Mutating a minibinder against L-threonylcarbamoyladenylate synthase

The target is L-threonylcarbamoyladenylate synthase from Mycoplasmatota.

Target sequence: MEIRVEDLLKKNLKKEVIIFQTDTVYGIGCKIDNLEGVERIYEIKKRDGKKPLAVLCANLGQVKSIVSDFSLGQEFTKYWPGALTLIMPKNKLIGDFITSGYNTVGVRIPNDKIALSILEKFGPMAVTSLNLSTEPAILKYNDCLEYLEQVDYLVKGIDLNSISSTVYDCINKRTLRNGEIKIN

Starting binder sequence: MNFNPEMHEELLELFGDEYLEVVKKHGLLSGSAAAQLLQAYKEYPKSSGDPKEVLKEIAEILSRIVDYV

Computed backbone of the complex, before any changes:
């Protein structure tokens, strides 16, 4: 169903899959303990099961709860909230069904009030872009309506005008994807 | 398929049909994926060995993260 964020925040999410805006592109996600939700996301996107999901967090406390060596990323947290995803070693809270068996996790604190309110209320979420593998990421709210019958909630949002985040590998000290934020 | 060879031109000139097989295998068919592959290839340490193996490694890494928001 379509829902305003204010009404979503009154619910208790467990197995739900939701679509919501970020500061970059529209995302589809679920809570990090939601194995069934992650499987639904893979089905909805027709996604290869070997491609991991990133985790969005509301604050540094949530980030520290899912990584085992936060010191590797600490100097880059000055860019958060913002369009920078850091790859760091995961801890045991992050199951292999999120990371596709890798020992790392991509983590970001988005610079978006709607996304932050959801993450503050419900905790860290496994999130990926709302698109099929050969299509561009979705920026327009009305384009999300194509997925309305496949998710529990579509959170009402605005039309976005950005690109996906920069991805920086804190372990190997290299940029894997260039976005708006530049790491030298 | 939404594949447009012009978006991949520089890496196509370097690697030919092997580049096409790599990008199709990993679903990296958009112009933005091509630009990111080219940038990552140019930034890869030049002492890292066989250029074809470097391309395959970069494509695998990028395909893993391409849908991060």

All structures here are predicted, and the binding outcomes are computed from them rather than measured.

For the D67N mutant, the predicted strength of binding persists. In the binder's C-terminal tail, D67 forms salt bridges with target K45 and R47. Neutral asparagine loses these but keeps the backbone hydrogen bonds to target T128 and S129, while binder Y68 gains packing on target P52 and G106. The negative charge thus seems dispensable, and the starting design remains the running best.

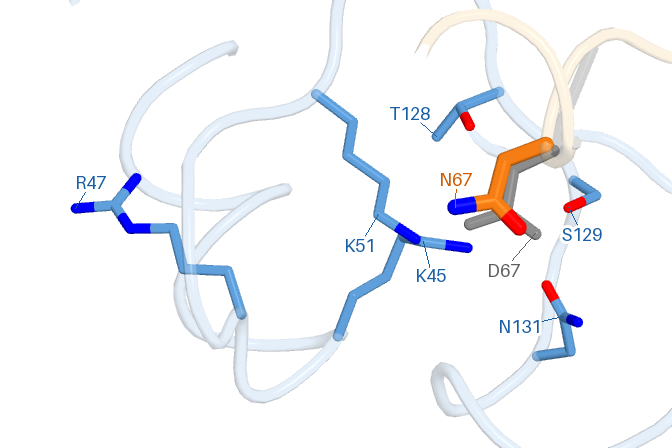
D67N near target K45, R47, T128 and S129, with the old side chain in gray, the new one in orange and target residues in blue. The close-ups each come from a single predicted structure, whose polar contacts are dashed; the text follows the consensus of the predictions, so the two can differ.

The predicted outcome of D67K is a loss of binding, and no reliable pose emerges. Lysine brings a positive charge to the position that faced target K45 and R47, so repulsion is a likely cause.

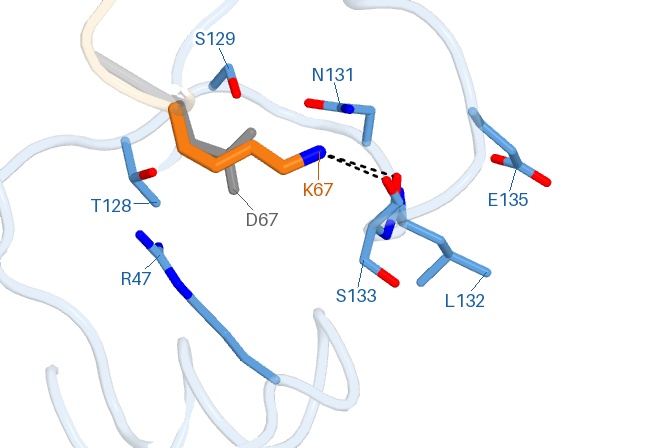
D67K with target R47, T128 and S129.

Our model suggests that N2Q/L29Y does not affect recognition of the target. Binder position 2 makes no lasting contact with either side chain. In a binder loop, L29 only grazes target T134, whereas the larger tyrosine packs against it, apparently to little benefit. Neither mutation is kept.

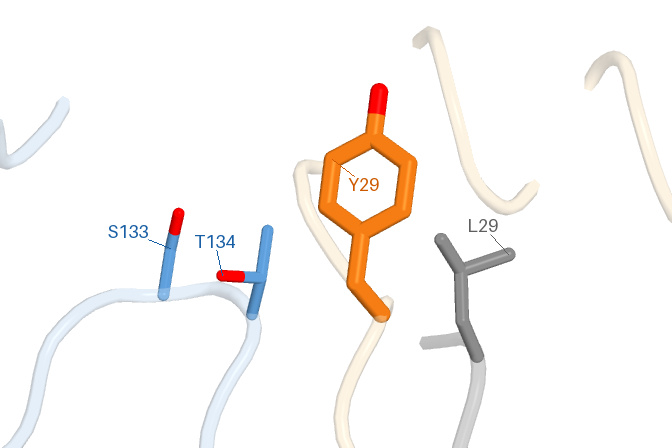
L29Y with target S133 and T134.

One would expect the V66M mutant to bind more tightly than the running best. Both side chains leave this tail position's backbone hydrogen bond to target R177 intact, and the new contact lies elsewhere, between binder Q36 and target N178. Unbranched methionine may let the tail settle differently, though the contacts offer no direct explanation. V66M is carried forward.

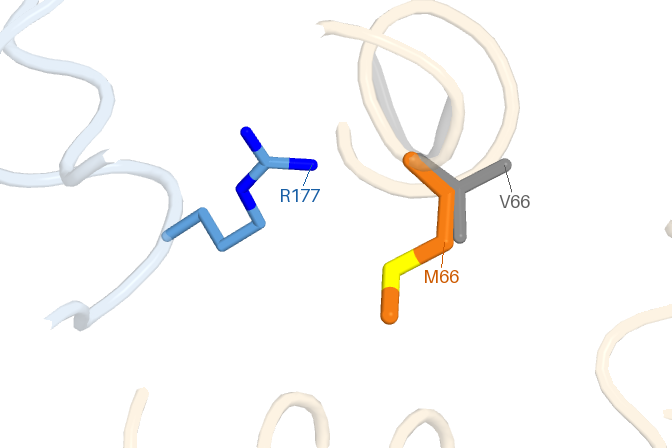
V66M with target R177.

The computed binding call for Y44E/V69W is a large loss, with no dependable pose. Binder Y44 had packed on target R174, and the terminal V69 had nestled among target V25, L56, V127, T128 and S129. Tryptophan is plausibly too bulky for that pocket, but removing the ring at position 44 may also contribute.

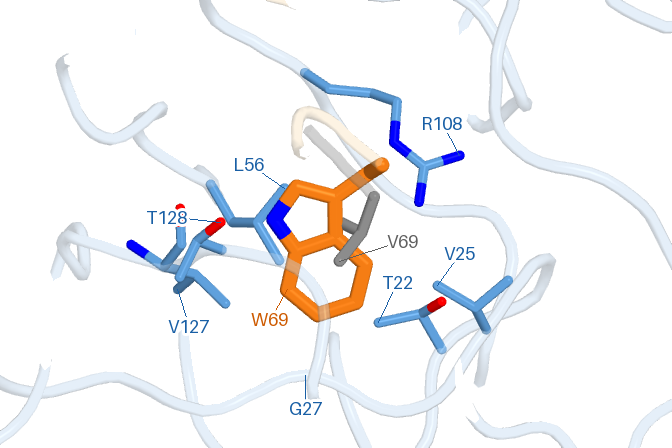
V69W with target V25, L56, V127 and T128.

The Q39L/D50E/L62A/M66E mutant is predicted to be a weaker binder than the running best. Binder position 39 still packs on target N178, position 50 stays off the interface, and alanine at 62 loses a faint contact with target L176. E66 gains a salt bridge to target K51, but binder Q36 lets go of target N178 and binder I65 stops packing on target R177. The new charge pair evidently fails to offset these changes, though no single mutation can be blamed.

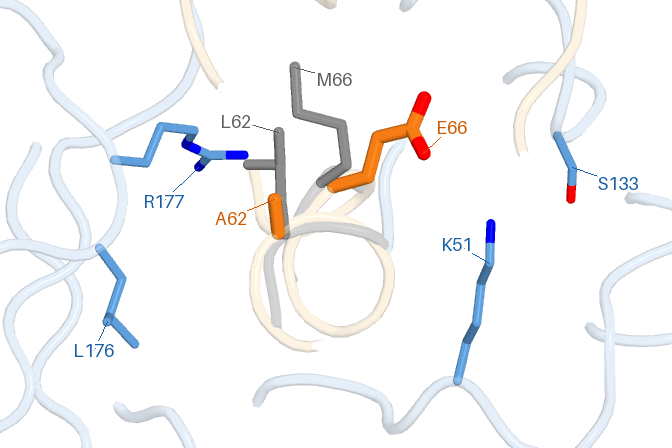
M66E and L62A with target K51, L176 and R177.

For the D67Q/Y68V mutant, the modelled strength of binding shrinks. Glutamine replaces the salt bridges to target K45 and R47 with hydrogen bonds and preserves the backbone contacts. Valine at 68 packs on target A54, T85 and V167 but loses the ring's contact with target L53. Since neutral asparagine is tolerated at 67, the missing ring is a reasonable suspect, although glutamine's extra length could also matter.

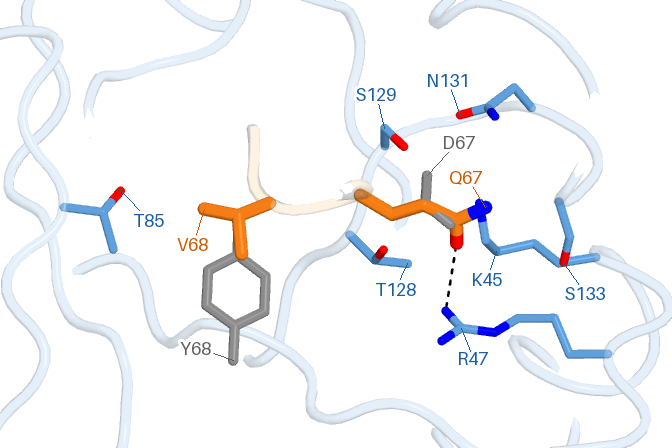
D67Q and Y68V with target K45, R47, T85, T128 and S129.

The predicted outcome of M1I/G31I/I61K/Y68W is a gain in binding. Binder positions 1 and 31 have no stable target contact, and K61, in the fourth helix, packs on target L176 as isoleucine did. Where tyrosine packed on target L53 and A54, tryptophan also reaches P52, T85, I87, G106 and V167 and hydrogen bonds to the P52 backbone. Binder R64 adds a backbone hydrogen bond with target R47. The broad indole ring seems to suit this largely nonpolar surface, but the gain belongs to the four mutations together, and all enter the running best.

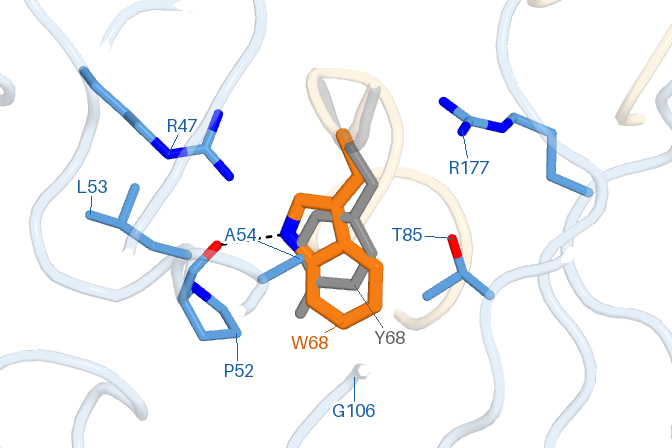
Y68W with target P52, L53, A54, T85 and G106.

Our model suggests that I1Q leaves recognition of the target unchanged. The binder's first residue goes from no lasting contact to brushing target K182, and binder Q39 gains a hydrogen bond to target N178. These additions appear to count for little, and I1 stays.

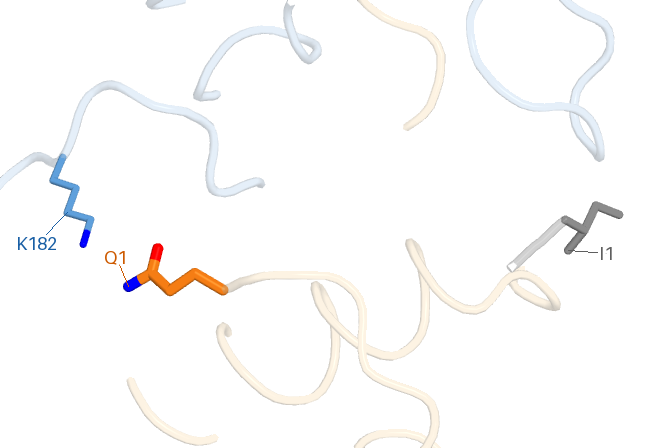
I1Q with target K182, the old binder laid onto the new pose.

One would expect the Y44G mutant to bind more weakly than the running best. Tyrosine in this binder loop packs against target R174, which glycine can scarcely reach. Binder A40 gains a backbone hydrogen bond to R174 and binder I58 packs on it, but they seem a poor substitute for the ring. Glycine may also loosen the loop.

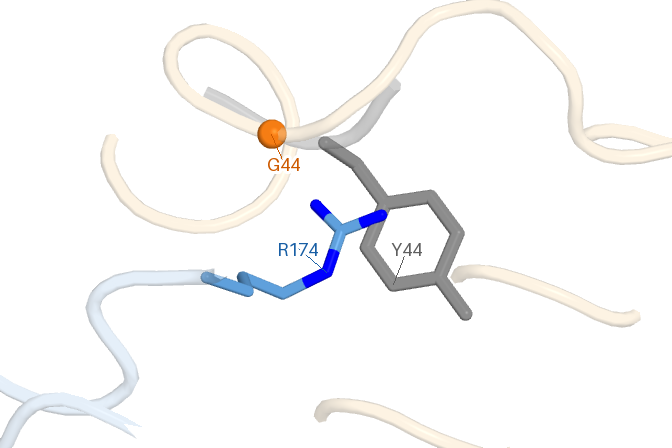
Y44G with target R174, the old binder laid onto the new pose.

The computed binding call for W68Y is no change. Tyrosine retains packing on target L53, A54, T85 and V167 but gives up P52, I87 and G106, and binder R64 loses its hydrogen bond with target R47. This reversion shows that tryptophan's extra contacts cannot alone be credited with the earlier gain. Either ring appears to serve, and W68 stays.

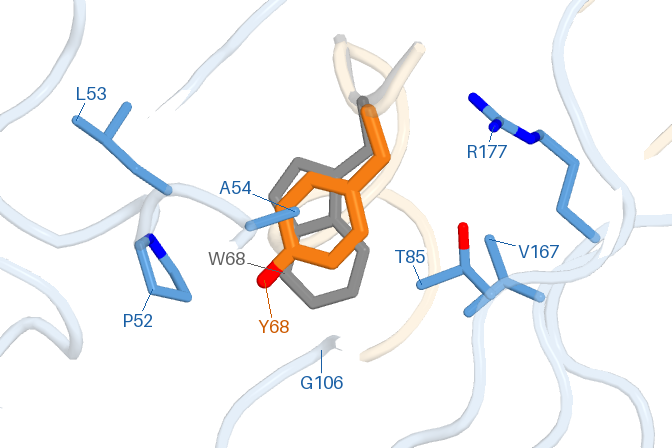
W68Y with target P52, L53, A54, T85, G106 and V167.

The I65V mutant is predicted to be a stronger binder than the running best. At the end of the binder's fourth helix, valine keeps the packing on target V167 and L176 and the backbone hydrogen bond to target R177, but no longer packs on R177. Being one carbon smaller, it may fit more comfortably against these target strands. I65V is carried forward.

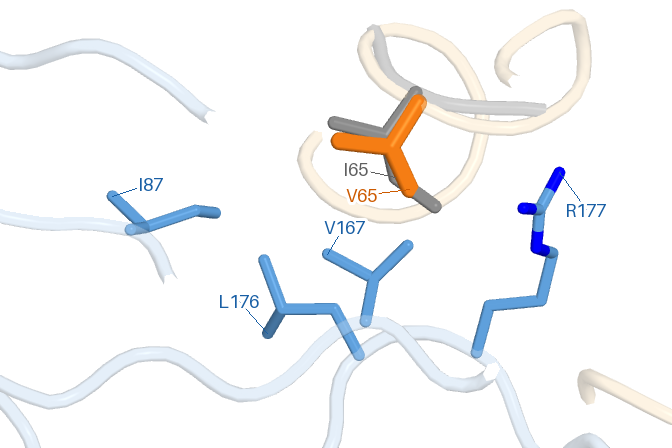
I65V with target I87, V167, L176 and R177.

For the M7A/S32E mutant, the predicted strength of binding grows. These positions, in the binder's first and third helices, make no consistent target contact before or after, so contacts do not explain the gain. An effect on the binder's own fold is possible. Both mutations join the running best.

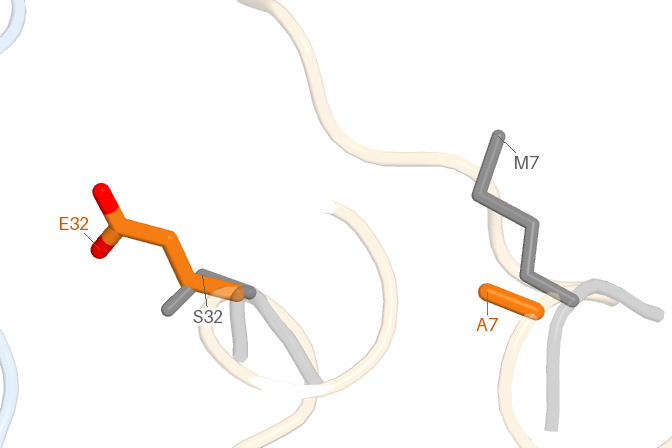
M7A and S32E, with no target residue close enough to be drawn.

The predicted outcome of I1L is no real change in binding. Isoleucine only skims target I163, and leucine has no lasting contact, again suggesting that the binder's N-terminus contributes little. I1 is retained.

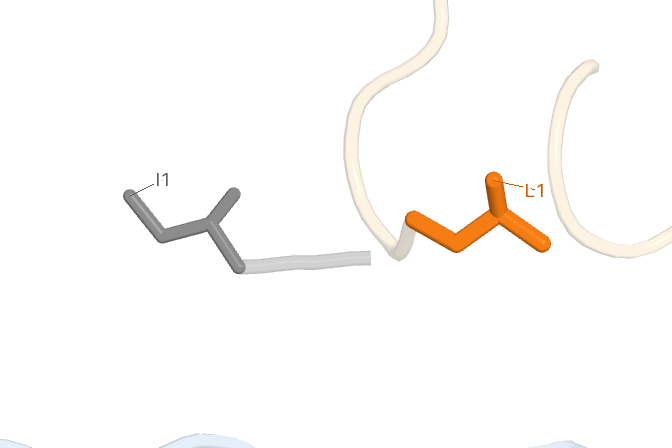
I1L, with the old binder laid onto the new pose and no target residue close enough to be drawn.

Our model suggests that A7M/K61I/R64A/W68F greatly hinders recognition of the target. Binder position 7 remains off the interface, and position 61 still packs on target L176. Alanine at 64 keeps contact with target P52 but loses arginine's packing on Y102 and its hydrogen bonds with Y102 and R47. Phenylalanine at 68 loses target I87, G106 and the hydrogen bond to P52. Binder H26 also releases target K51, while binder E57 gains a salt bridge to target R174. Because tyrosine is tolerated at 68, R64A is a plausible cause, but it is not tested alone.

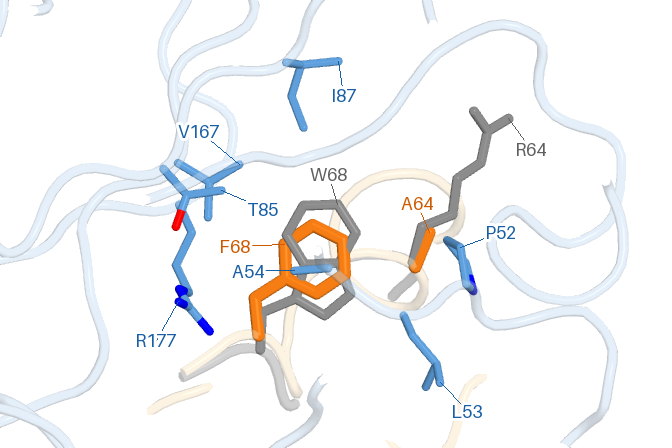
W68F and R64A with target P52, L53, A54, T85, I87 and V167.

One would expect the L62K mutant to bind far more weakly than the running best. Leucine in the fourth helix packs on target R177, whereas lysine hydrogen bonds to the backbone of target L176. Binder Q36 and Q39 lose their packing on the target's R177–N178 stretch, and new contacts with target K45, R47 and Y102 do not compensate. A positive charge replacing a nonpolar side chain beside R177 probably unsettles this edge of the interface.

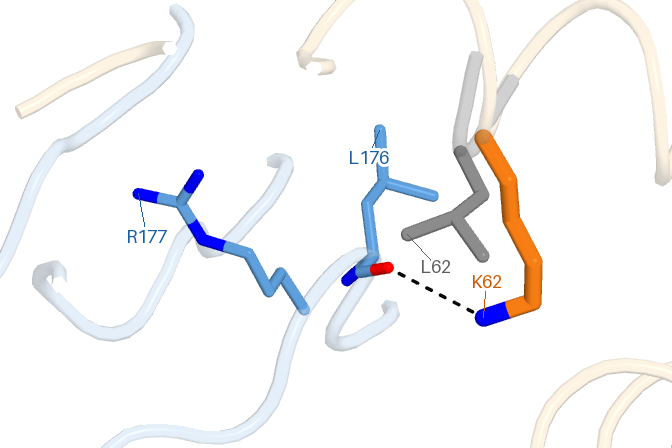
L62K with target L176 and R177.

The best design overall carries M1I/M7A/G31I/S32E/I61K/I65V/V66M/Y68W. Its modelled interface is confident, and it is predicted to bind far better than the starting design.

Final binder sequence: INFNPEAHEELLELFGDEYLEVVKKHGLLSIEAAAQLLQAYKEYPKSSGDPKEVLKEIAEKLSRVMDWV

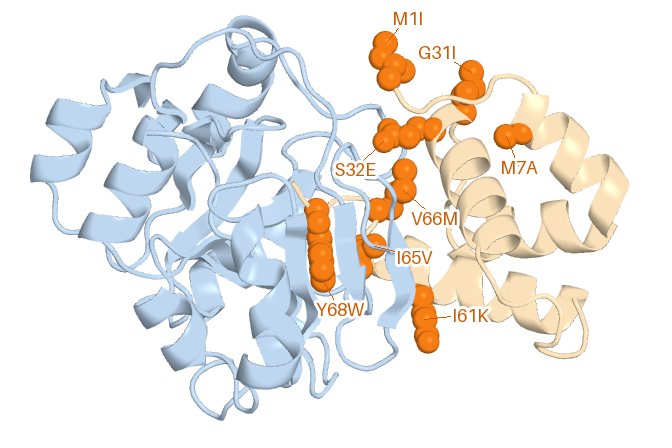
The final complex, with the target in pale blue, the binder in pale orange and the side chains that differ from the start as orange spheres.

The predictions favor a binder whose fourth helix and tail carry the interface, with backbone hydrogen bonds to target T128, S129, S165 and R177. They favor valine at binder position 65 against target V167 and L176, methionine at 66, aspartate or asparagine at 67 near target K45 and R47, and tryptophan or tyrosine at 68 over target L53 and A54. Around this core, they favor the ring of binder Y44 on target R174 and nonpolar binder L62 on target R177, with binder Q36 and Q39 resting on target N178.

Lysine at 62 or 67 and glycine at 44 are best avoided on these predictions. With less certainty, since the evidence comes from combined mutations, the predictions also favor keeping binder R64 beside target Y102, a ring at 68, and compact V69 in the pocket lined by target V25, L56 and V127.